User: The target is an A-factor biosynthesis hotdog domain-containing protein from Actinomycetes.

Target sequence: MSASIAPSISALVSGAPTLAPMVVASPPAAPPRFTPAAPAAPGFVHHLVHRPNTPEGVVLGTAAPVTQEFAVSAVLPERHPLFNDGADAFHDLHSPAEALRRTALFVAHRYFRVPQERPAVFASTEVELTELEPWRRAAGPAHLTMDITLRPADVVNGVPRGLECESALSFEGVRCGTARARLVFLMPKVYQNHRERGRAASRSRPVEVEGAEPWPLRPEPKAVGRTDPRNLVLGTPAQNPAGELLVQVLADPANAVFAEAAGDHVPAVVLVEASRQTAFLLAGELHGFTVAGCVLSRWSARFQGFAEPDLPLWCRALAGPLGRAADGRPALPVTLVFFQGSRQVGSVETTVLQDC

Starting minibinder: MELTKEEEEFETSNGDKFKVTILYLDGKEIAAILEGFGPIPIIAKKSGKEKLKELGITQEDLAKIADDKEKVIEFIKKKVEEL

A model of the two together, with the target as the first chain:
Amino acid sequence: MSASIAPSISALVSGAPTLAPMVVASPPAAPPRFTPAAPAAPGFVHHLVHRPNTPEGVVLGTAAPVTQEFAVSAVLPERHPLFNDGADAFHDLHSPAEALRRTALFVAHRYFRVPQERPAVFASTEVELTELEPWRRAAGPAHLTMDITLRPADVVNGVPRGLECESALSFEGVRCGTARARLVFLMPKVYQNHRERGRAASRSRPVEVEGAEPWPLRPEPKAVGRTDPRNLVLGTPAQNPAGELLVQVLADPANAVFAEAAGDHVPAVVLVEASRQTAFLLAGELHGFTVAGCVLSRWSARFQGFAEPDLPLWCRALAGPLGRAADGRPALPVTLVFFQGSRQVGSVETTVLQDC
Amino acid sequence: MELTKEEEEFETSNGDKFKVTILYLDGKEIAAILEGFGPIPIIAKKSGKEKLKELGITQEDLAKIADDKEKVIEFIKKKVEEL
């Protein structure tokens, strides 16, 4: 196997942080299998005909695309199969992040002419809560609006190889958050080469957290901020005396949200969910945070590659010092690293707020 | 003015699958409705946002009904008929 730090797609765009892997102390559970995207099931009828816009105004050849602005309107239901699935006092920071992700991919293909066969890497994504009260759940659905600016980058023959996204988020018309993202679109052969190299590196020895002792039981869904057991994506953690967690990501392939996002790699939404669940679990374990009253005030991710669906996927999490937000609420910074074997797939920096 | 629609299956380069409804006013695209198990965004490019604004439709108006595609379409249609 190659070196402990595998080359990443994020290194092609600009430096992403990496952490040295460690050998896993005990054998992992068999990973859940997310099959690569398959053709439509037999008998499934797709009479929705793909009709691109008329070619009028289509920019051809070497003409440069320009910055484009989009308005997004969305509902966050009071209950969602994954997001806000029951017990939380606050809307998930990741609900609008998921809406933004889907919007950015749709817009890239439709309005920036990015070929649909080019996989996207979210080289960086940052979501930040700027006002707490609009995120507090009330009875009934929440009404999200976003103002999105997308800037083309690395344009070749009129097609961007990257997009830079900035957005402002509002609930009920009240500005309450921001998001930024940088997307890189890969040529299919570049993607395949990176998958092959990353897969080889991912077969290396499992990571170990020095001194980690396994918990006696897998956490309950409420300990990770969920209600439905099918939304739990963490295996039984191991934890060292410093409080660092090591946990396998074990998403249920029958989960409808994860299945909808399934492709030839582990869906991004699984990694995002695992980061939230692990951060909440750690905050509860180290500091007695009441998880149902927690929210992520900031979530910043960098992805170096894609997680292979047939190999064990691990999350290592370490808390920083307990602090306070500007409004005095307890705040716990958490750093998370996702890896397969010795290869880092991505990293997350997030902050858990405890409502008072 | 005439509101029309086209529906299609959309797959992202990363394997996400969702249904898309593209809305046109007098043959010009004004919005897209993306359906799936995530939040269901209604997306308007700047020109479509401006057209919706001319009809008296805000992002907040659409957000209130974004979970019901047929309600969105009927709402826009009703606003068109009022002009």

Model: All structures and binding effects described here are computed predictions, not laboratory measurements.

User: What does Lys46Asn do in the binder's first helix?

Model: The modelled interface is about as good as before. Residue 46 trades a backbone hydrogen bond with target Glu69 for one with target His50, perhaps an even exchange. The starting design remains the reference, the best so far, on which each variant is built.

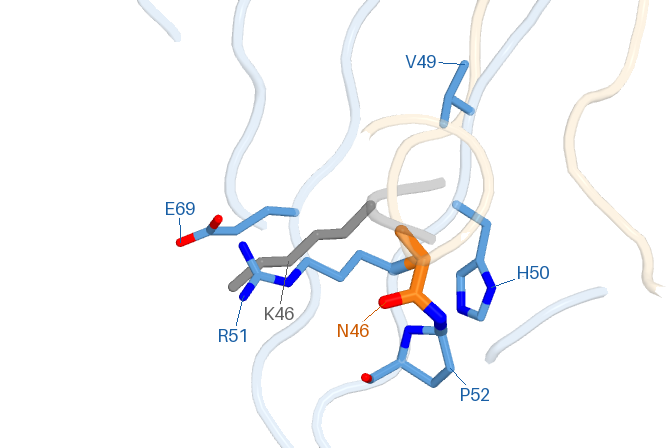
Lys46Asn, with the old side chain gray, the new one orange, and target residues, including His50 and Glu69, blue. Here and below, any dashes link polar atoms that lie close in one sampled model; some don't hold up in repeat predictions, and the text doesn't count them.

User: What about Glu8Leu, Thr12Leu and Leu34Val together?

Model: They are expected to make little difference, so the reference stays. On the first strand, Leu8 gives up a salt bridge to target Arg110, while Leu12 settles against target Leu105 and His109. Third-strand Val34 still meets target Phe106. The added hydrophobic contact may offset the lost charge pair.

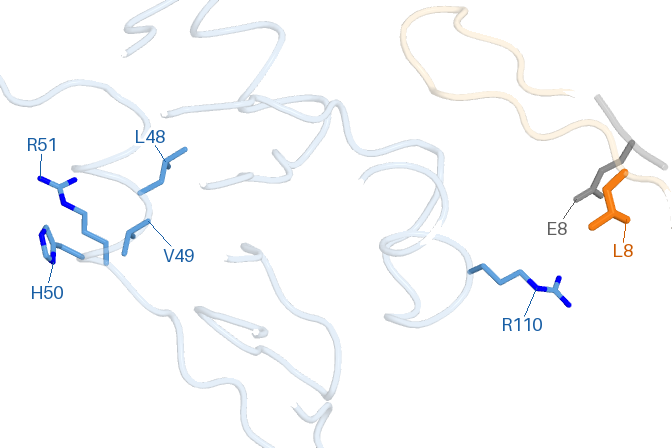
Glu8Leu near target Leu48 and Arg110.

User: And Asp16Glu, on the second strand?

Model: The modelled interface improves, and this becomes the reference. Either acid pairs with target Arg101, but glutamate's extra methylene may allow a more comfortable geometry. Elsewhere, binder Leu34 gains contact with target Arg102, and binder Asn14 lets go of target Ala120.

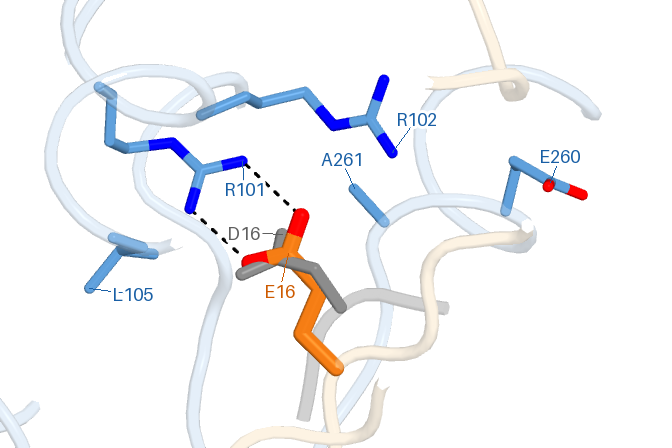
Asp16Glu beside target Arg101 and Arg102.

User: How do Gly15Ser, Glu29Gln and Ala63Ile fare?

Model: They are expected to hurt badly. Third-strand Gln29 hydrogen-bonds to target Arg110 and Tyr111 but, being neutral, loses the salt bridge to that arginine. In the second helix, Ile63 keeps target His143 but leaves Ser73, and nearby binder Gln59 loses hydrogen bonds. Ser15 only grazes the target. Lost charge and added bulk could both contribute.

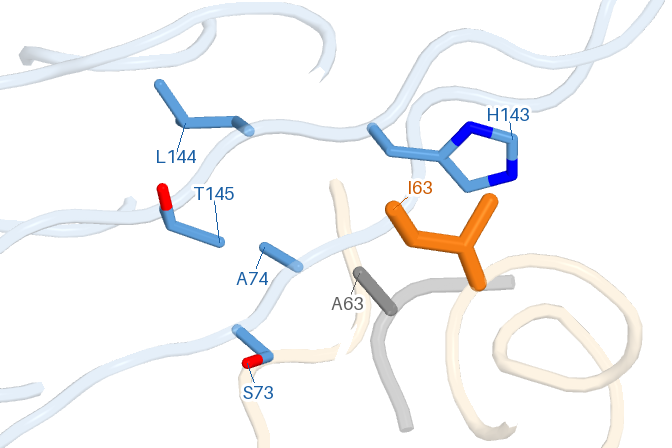
Ala63Ile with target Ser73, His143 and Thr145.

User: What happens with Ile42Thr, on the fourth strand?

Model: The modelled interface deteriorates. Ile42 pairs backbone to backbone with target Ser73, whereas Thr42 bonds to the target's His46 and His47 loop. The polar hydroxyl may encourage this alternative at the expense of strand pairing.

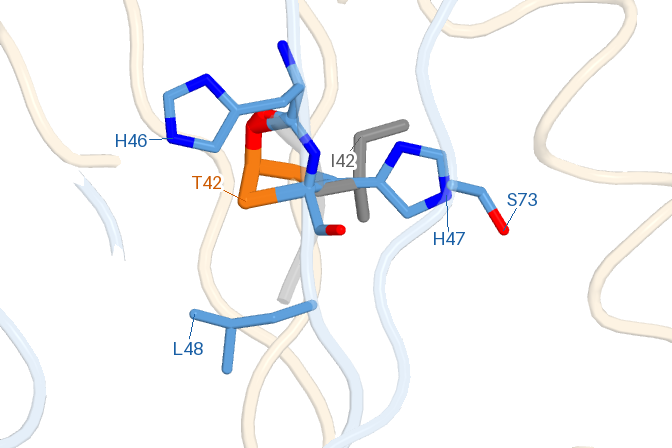
Ile42Thr with target His46, His47 and Ser73.

User: And Ala32Arg, on the third strand?

Model: This swap is expected to hurt. Arg32 retains alanine's contact with target Phe106 and adds a hydrogen bond to Tyr111, but brings positive charge beside target Arg110. The binder shifts, and its Glu29 loses the salt bridge to that arginine. Repulsion probably outweighs the new bond.

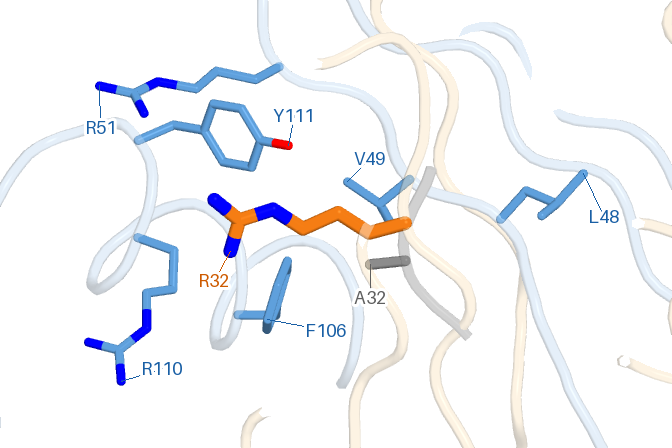
Ala32Arg among target Phe106, Arg110 and Tyr111.

User: What of Asn14Arg, Gly36Tyr and Ala63Val?

Model: The modelled interface deteriorates sharply. Loop residue Asn14 hydrogen-bonds to target Tyr191 and Asp264; arginine bonds to target Ala261 and His265 instead, close to the like-charged Arg101. Tyr36, in another binder loop, leans on target Arg102, which binder Leu34 and Glu35 release. Val63 adds contact with target Thr145. Disruption around the target's arginines is plausible, though no swap is isolated.

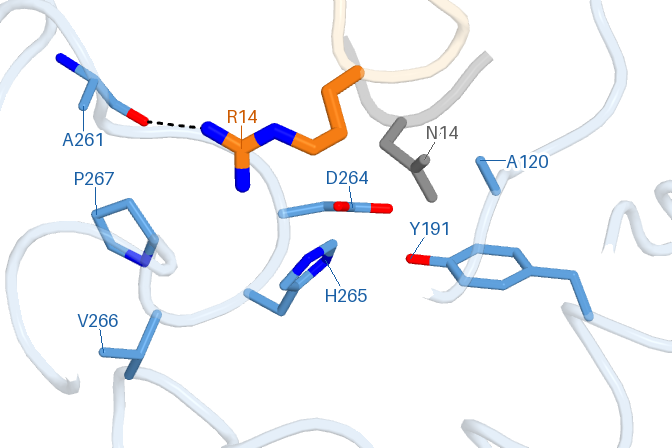
Asn14Arg with target Tyr191, Ala261, Asp264 and His265.

User: How about Glu11Lys, Ile43Lys and Lys46Arg?

Model: Together they are expected to hurt greatly. Binder positions 11 and 46 keep their backbone bonds to target Gln116 and Glu69. On the fourth strand, Lys43 loses isoleucine's contact with target Phe70 and bonds to the target backbone at Arg102 and Thr103. Placing a charge in this largely hydrophobic spot may be costly.

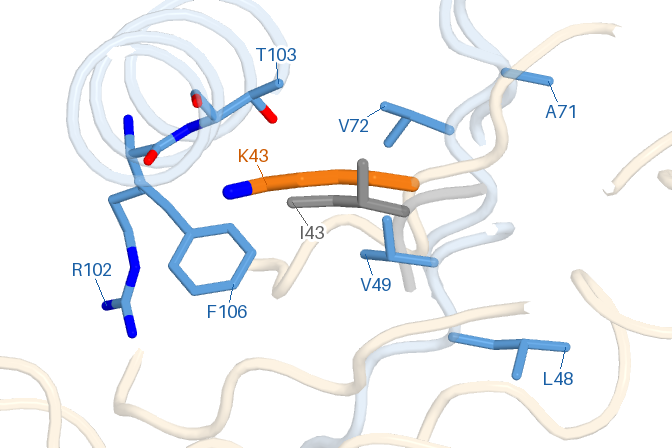
Ile43Lys near target Val72, Arg102 and Thr103.

User: And Ile22Leu, Ala44Arg and Lys64Leu?

Model: The modelled interface deteriorates severely. Second-strand Leu22 still touches target Arg110, and helical Leu64 still touches target His143. Fourth-strand Arg44 keeps its backbone bond to target Ala71 and now rests against it too. The binder moves, but these contacts do not explain the decline.

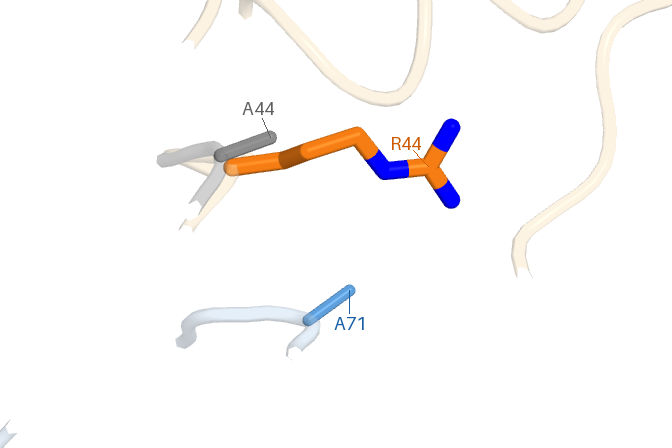
Ala44Arg beside target Ala71.

User: What does Glu8Asp do?

Model: It is expected to help, and joins Asp16Glu in the reference. The shorter acid leaves target Arg110 to lie against target Leu48 and hydrogen-bond to its backbone. Binder Glu6 and Ile22 also reach that leucine, and binder Val20 meets target Val49. Closer engagement of this helical patch seems to more than repay the lost salt bridge.

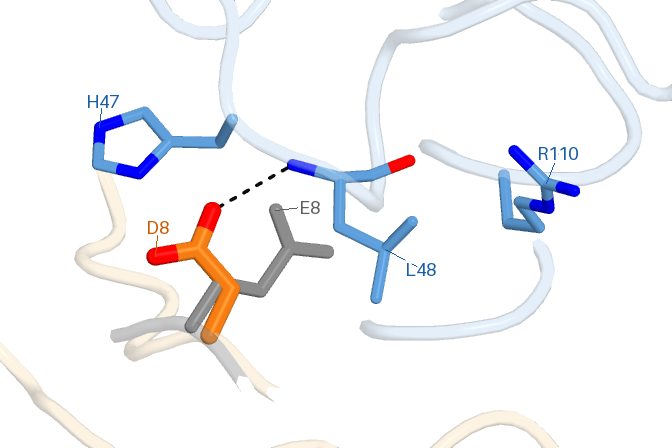
Glu8Asp with target His47, Leu48 and Arg110.

User: And Leu34Ala?

Model: The modelled interface deteriorates markedly. Alanine still touches target Arg102 but loses the backbone bond to it and the contact with target Phe106. The binder repositions, and its Glu6 and Asp8 slip off target Leu48. Since valine is tolerated in an earlier combination, a lone methyl is probably too small to fill this space.

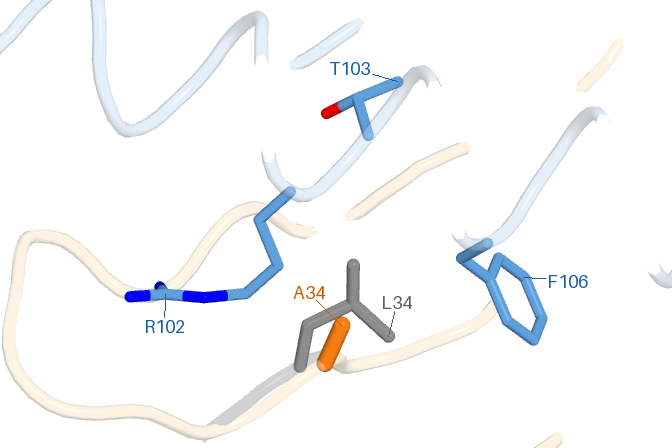
Leu34Ala near target Arg102, Thr103 and Phe106.

User: What comes of Glu9Ile, Ser13Ala and Ile42Val?

Model: This variant is expected to hurt. First-strand Ile9 loses a backbone bond to target His47, loop residue Ala13 adds contact with target Arg118, and Val42 preserves pairing with target Ser73. Binder Glu6 also parts from target Leu48 and Arg51, so a loosened first strand may be responsible.

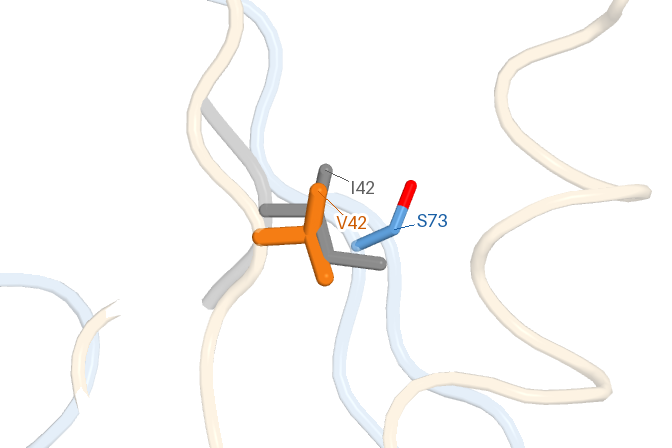
Ile42Val beside target Ser73.

User: What about Ser13Ala, Pro39Met and Lys45Gln?

Model: The modelled interface improves, and all three enter the reference. Ala13 again adds target Arg118 to its contacts with Glu117 and Pro119. Fourth-strand Gln45 stays against target Phe70 and Tyr111 and gains a hydrogen bond to Gln68. Met39 keeps target Ser95 but gives up Leu76 and Phe83, while binder Phe37, in the same loop, gains target His80 and Arg102. Removing proline may let the loop resettle, but the credit belongs to the combination.

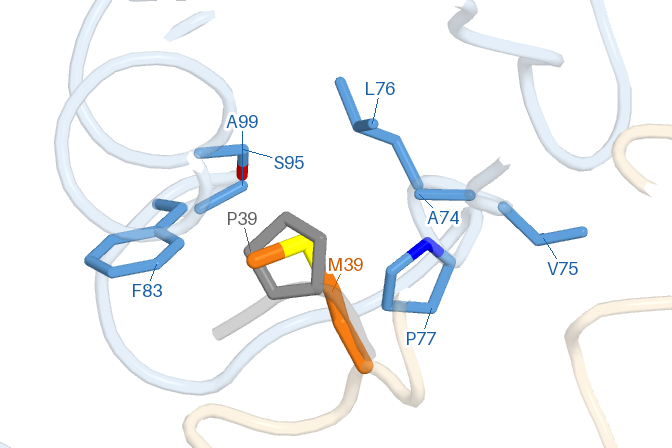
Pro39Met with target Leu76, Phe83 and Ser95.

User: How do Asp8Ala, Val20Ala and Glu82Phe fare?

Model: They are expected to hurt. Ala8 touches target Leu48 but lacks the carboxylate to bond to its backbone, and binder Glu6 and Ile22 withdraw from it. Second-strand Ala20 offers target Phe106 a smaller surface, while Phe82, in the third helix, makes no lasting target contact. Either truncation could matter.

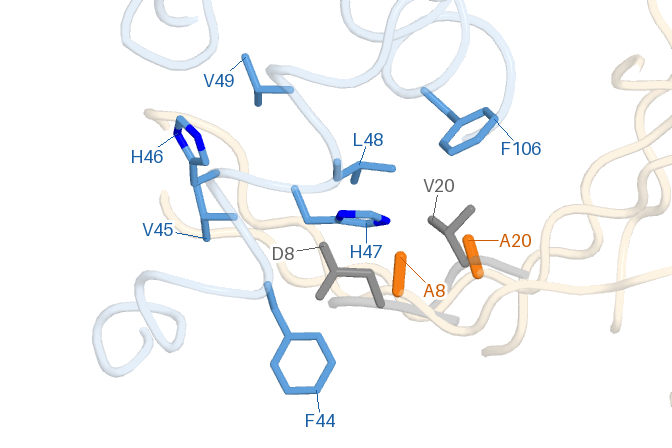
Asp8Ala and Val20Ala with target Leu48, Val49 and Phe106.

User: And Gly27Ala?

Model: The modelled interface deteriorates drastically, and the binder can no longer be placed reliably. Gly27 sits in a loop and only brushes target Thr54, so contacts offer little explanation. The turn may need backbone angles that glycine adopts most easily.

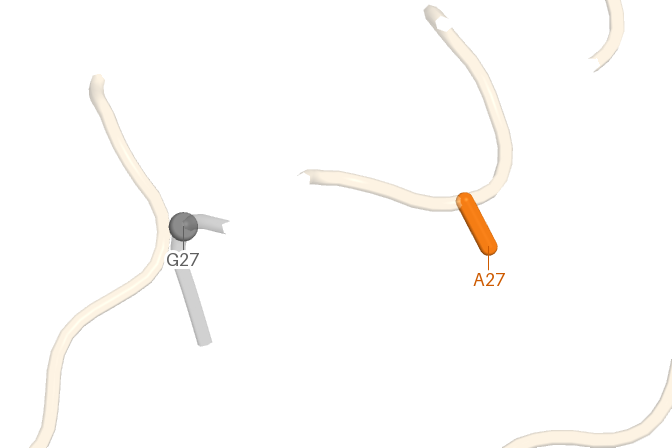
Gly27Ala, with the variant overlaid on the reference's pose.

User: What about Asp8Asn, Ala13Thr and Lys17Arg?

Model: These swaps are expected to hurt. Asn8 touches target His47 instead of bonding to Leu48, and Thr13 loses target Arg118. Second-strand Arg17 gains a hydrogen bond to the backbone of target Ala38, apparently too little to compensate.

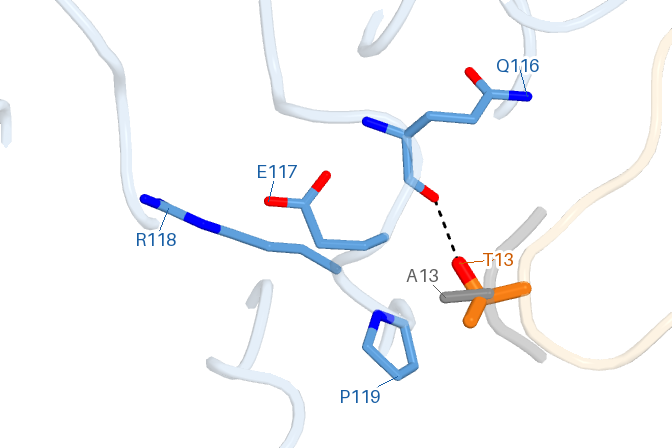
Ala13Thr with target Glu117, Arg118 and Pro119.

User: Which design is best overall, and what does this target want?

Model: The best carries Glu8Asp, Ser13Ala, Asp16Glu, Pro39Met and Lys45Gln. Its predicted interface is confident and far better than the starting one.

Final sequence: MELTKEEDEFETANGEKFKVTILYLDGKEIAAILEGFGMIPIIAQKSGKEKLKELGITQEDLAKIADDKEKVIEFIKKKVEEL

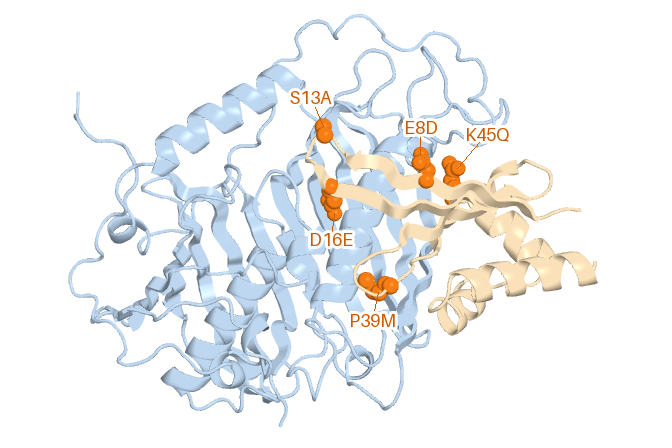
The final complex, with the target pale blue, the binder pale orange and the changed side chains as orange spheres.

The predictions favor backbone pairing from binder positions 42, 44 and 46 to target Ser73, Ala71 and Glu69, with binder Gln59 bonding alongside. They also favor a hydrophobic binder face, made of Phe10, Val20, Ala32, Leu34 and Ile43, around target Phe106. Position 32 does better small, while 34 needs bulk.

Among polar contacts, they favor glutamates at binder 16 and 29, facing target Arg101, Arg102 and Arg110, and aspartate at 8 for the backbone of target Leu48. Binder Asn14 and Phe37 anchor the loops through hydrogen bonds and packing. Ala13, Met39 and Gln45 are supported only as a set.

In the binder, the predictions argue against arginine at 32, threonine at 42 and alanine at 27 or 34. Positive charge at 14, 43 or 44 and a neutral residue at 29 also look risky, though that evidence comes only from combined swaps.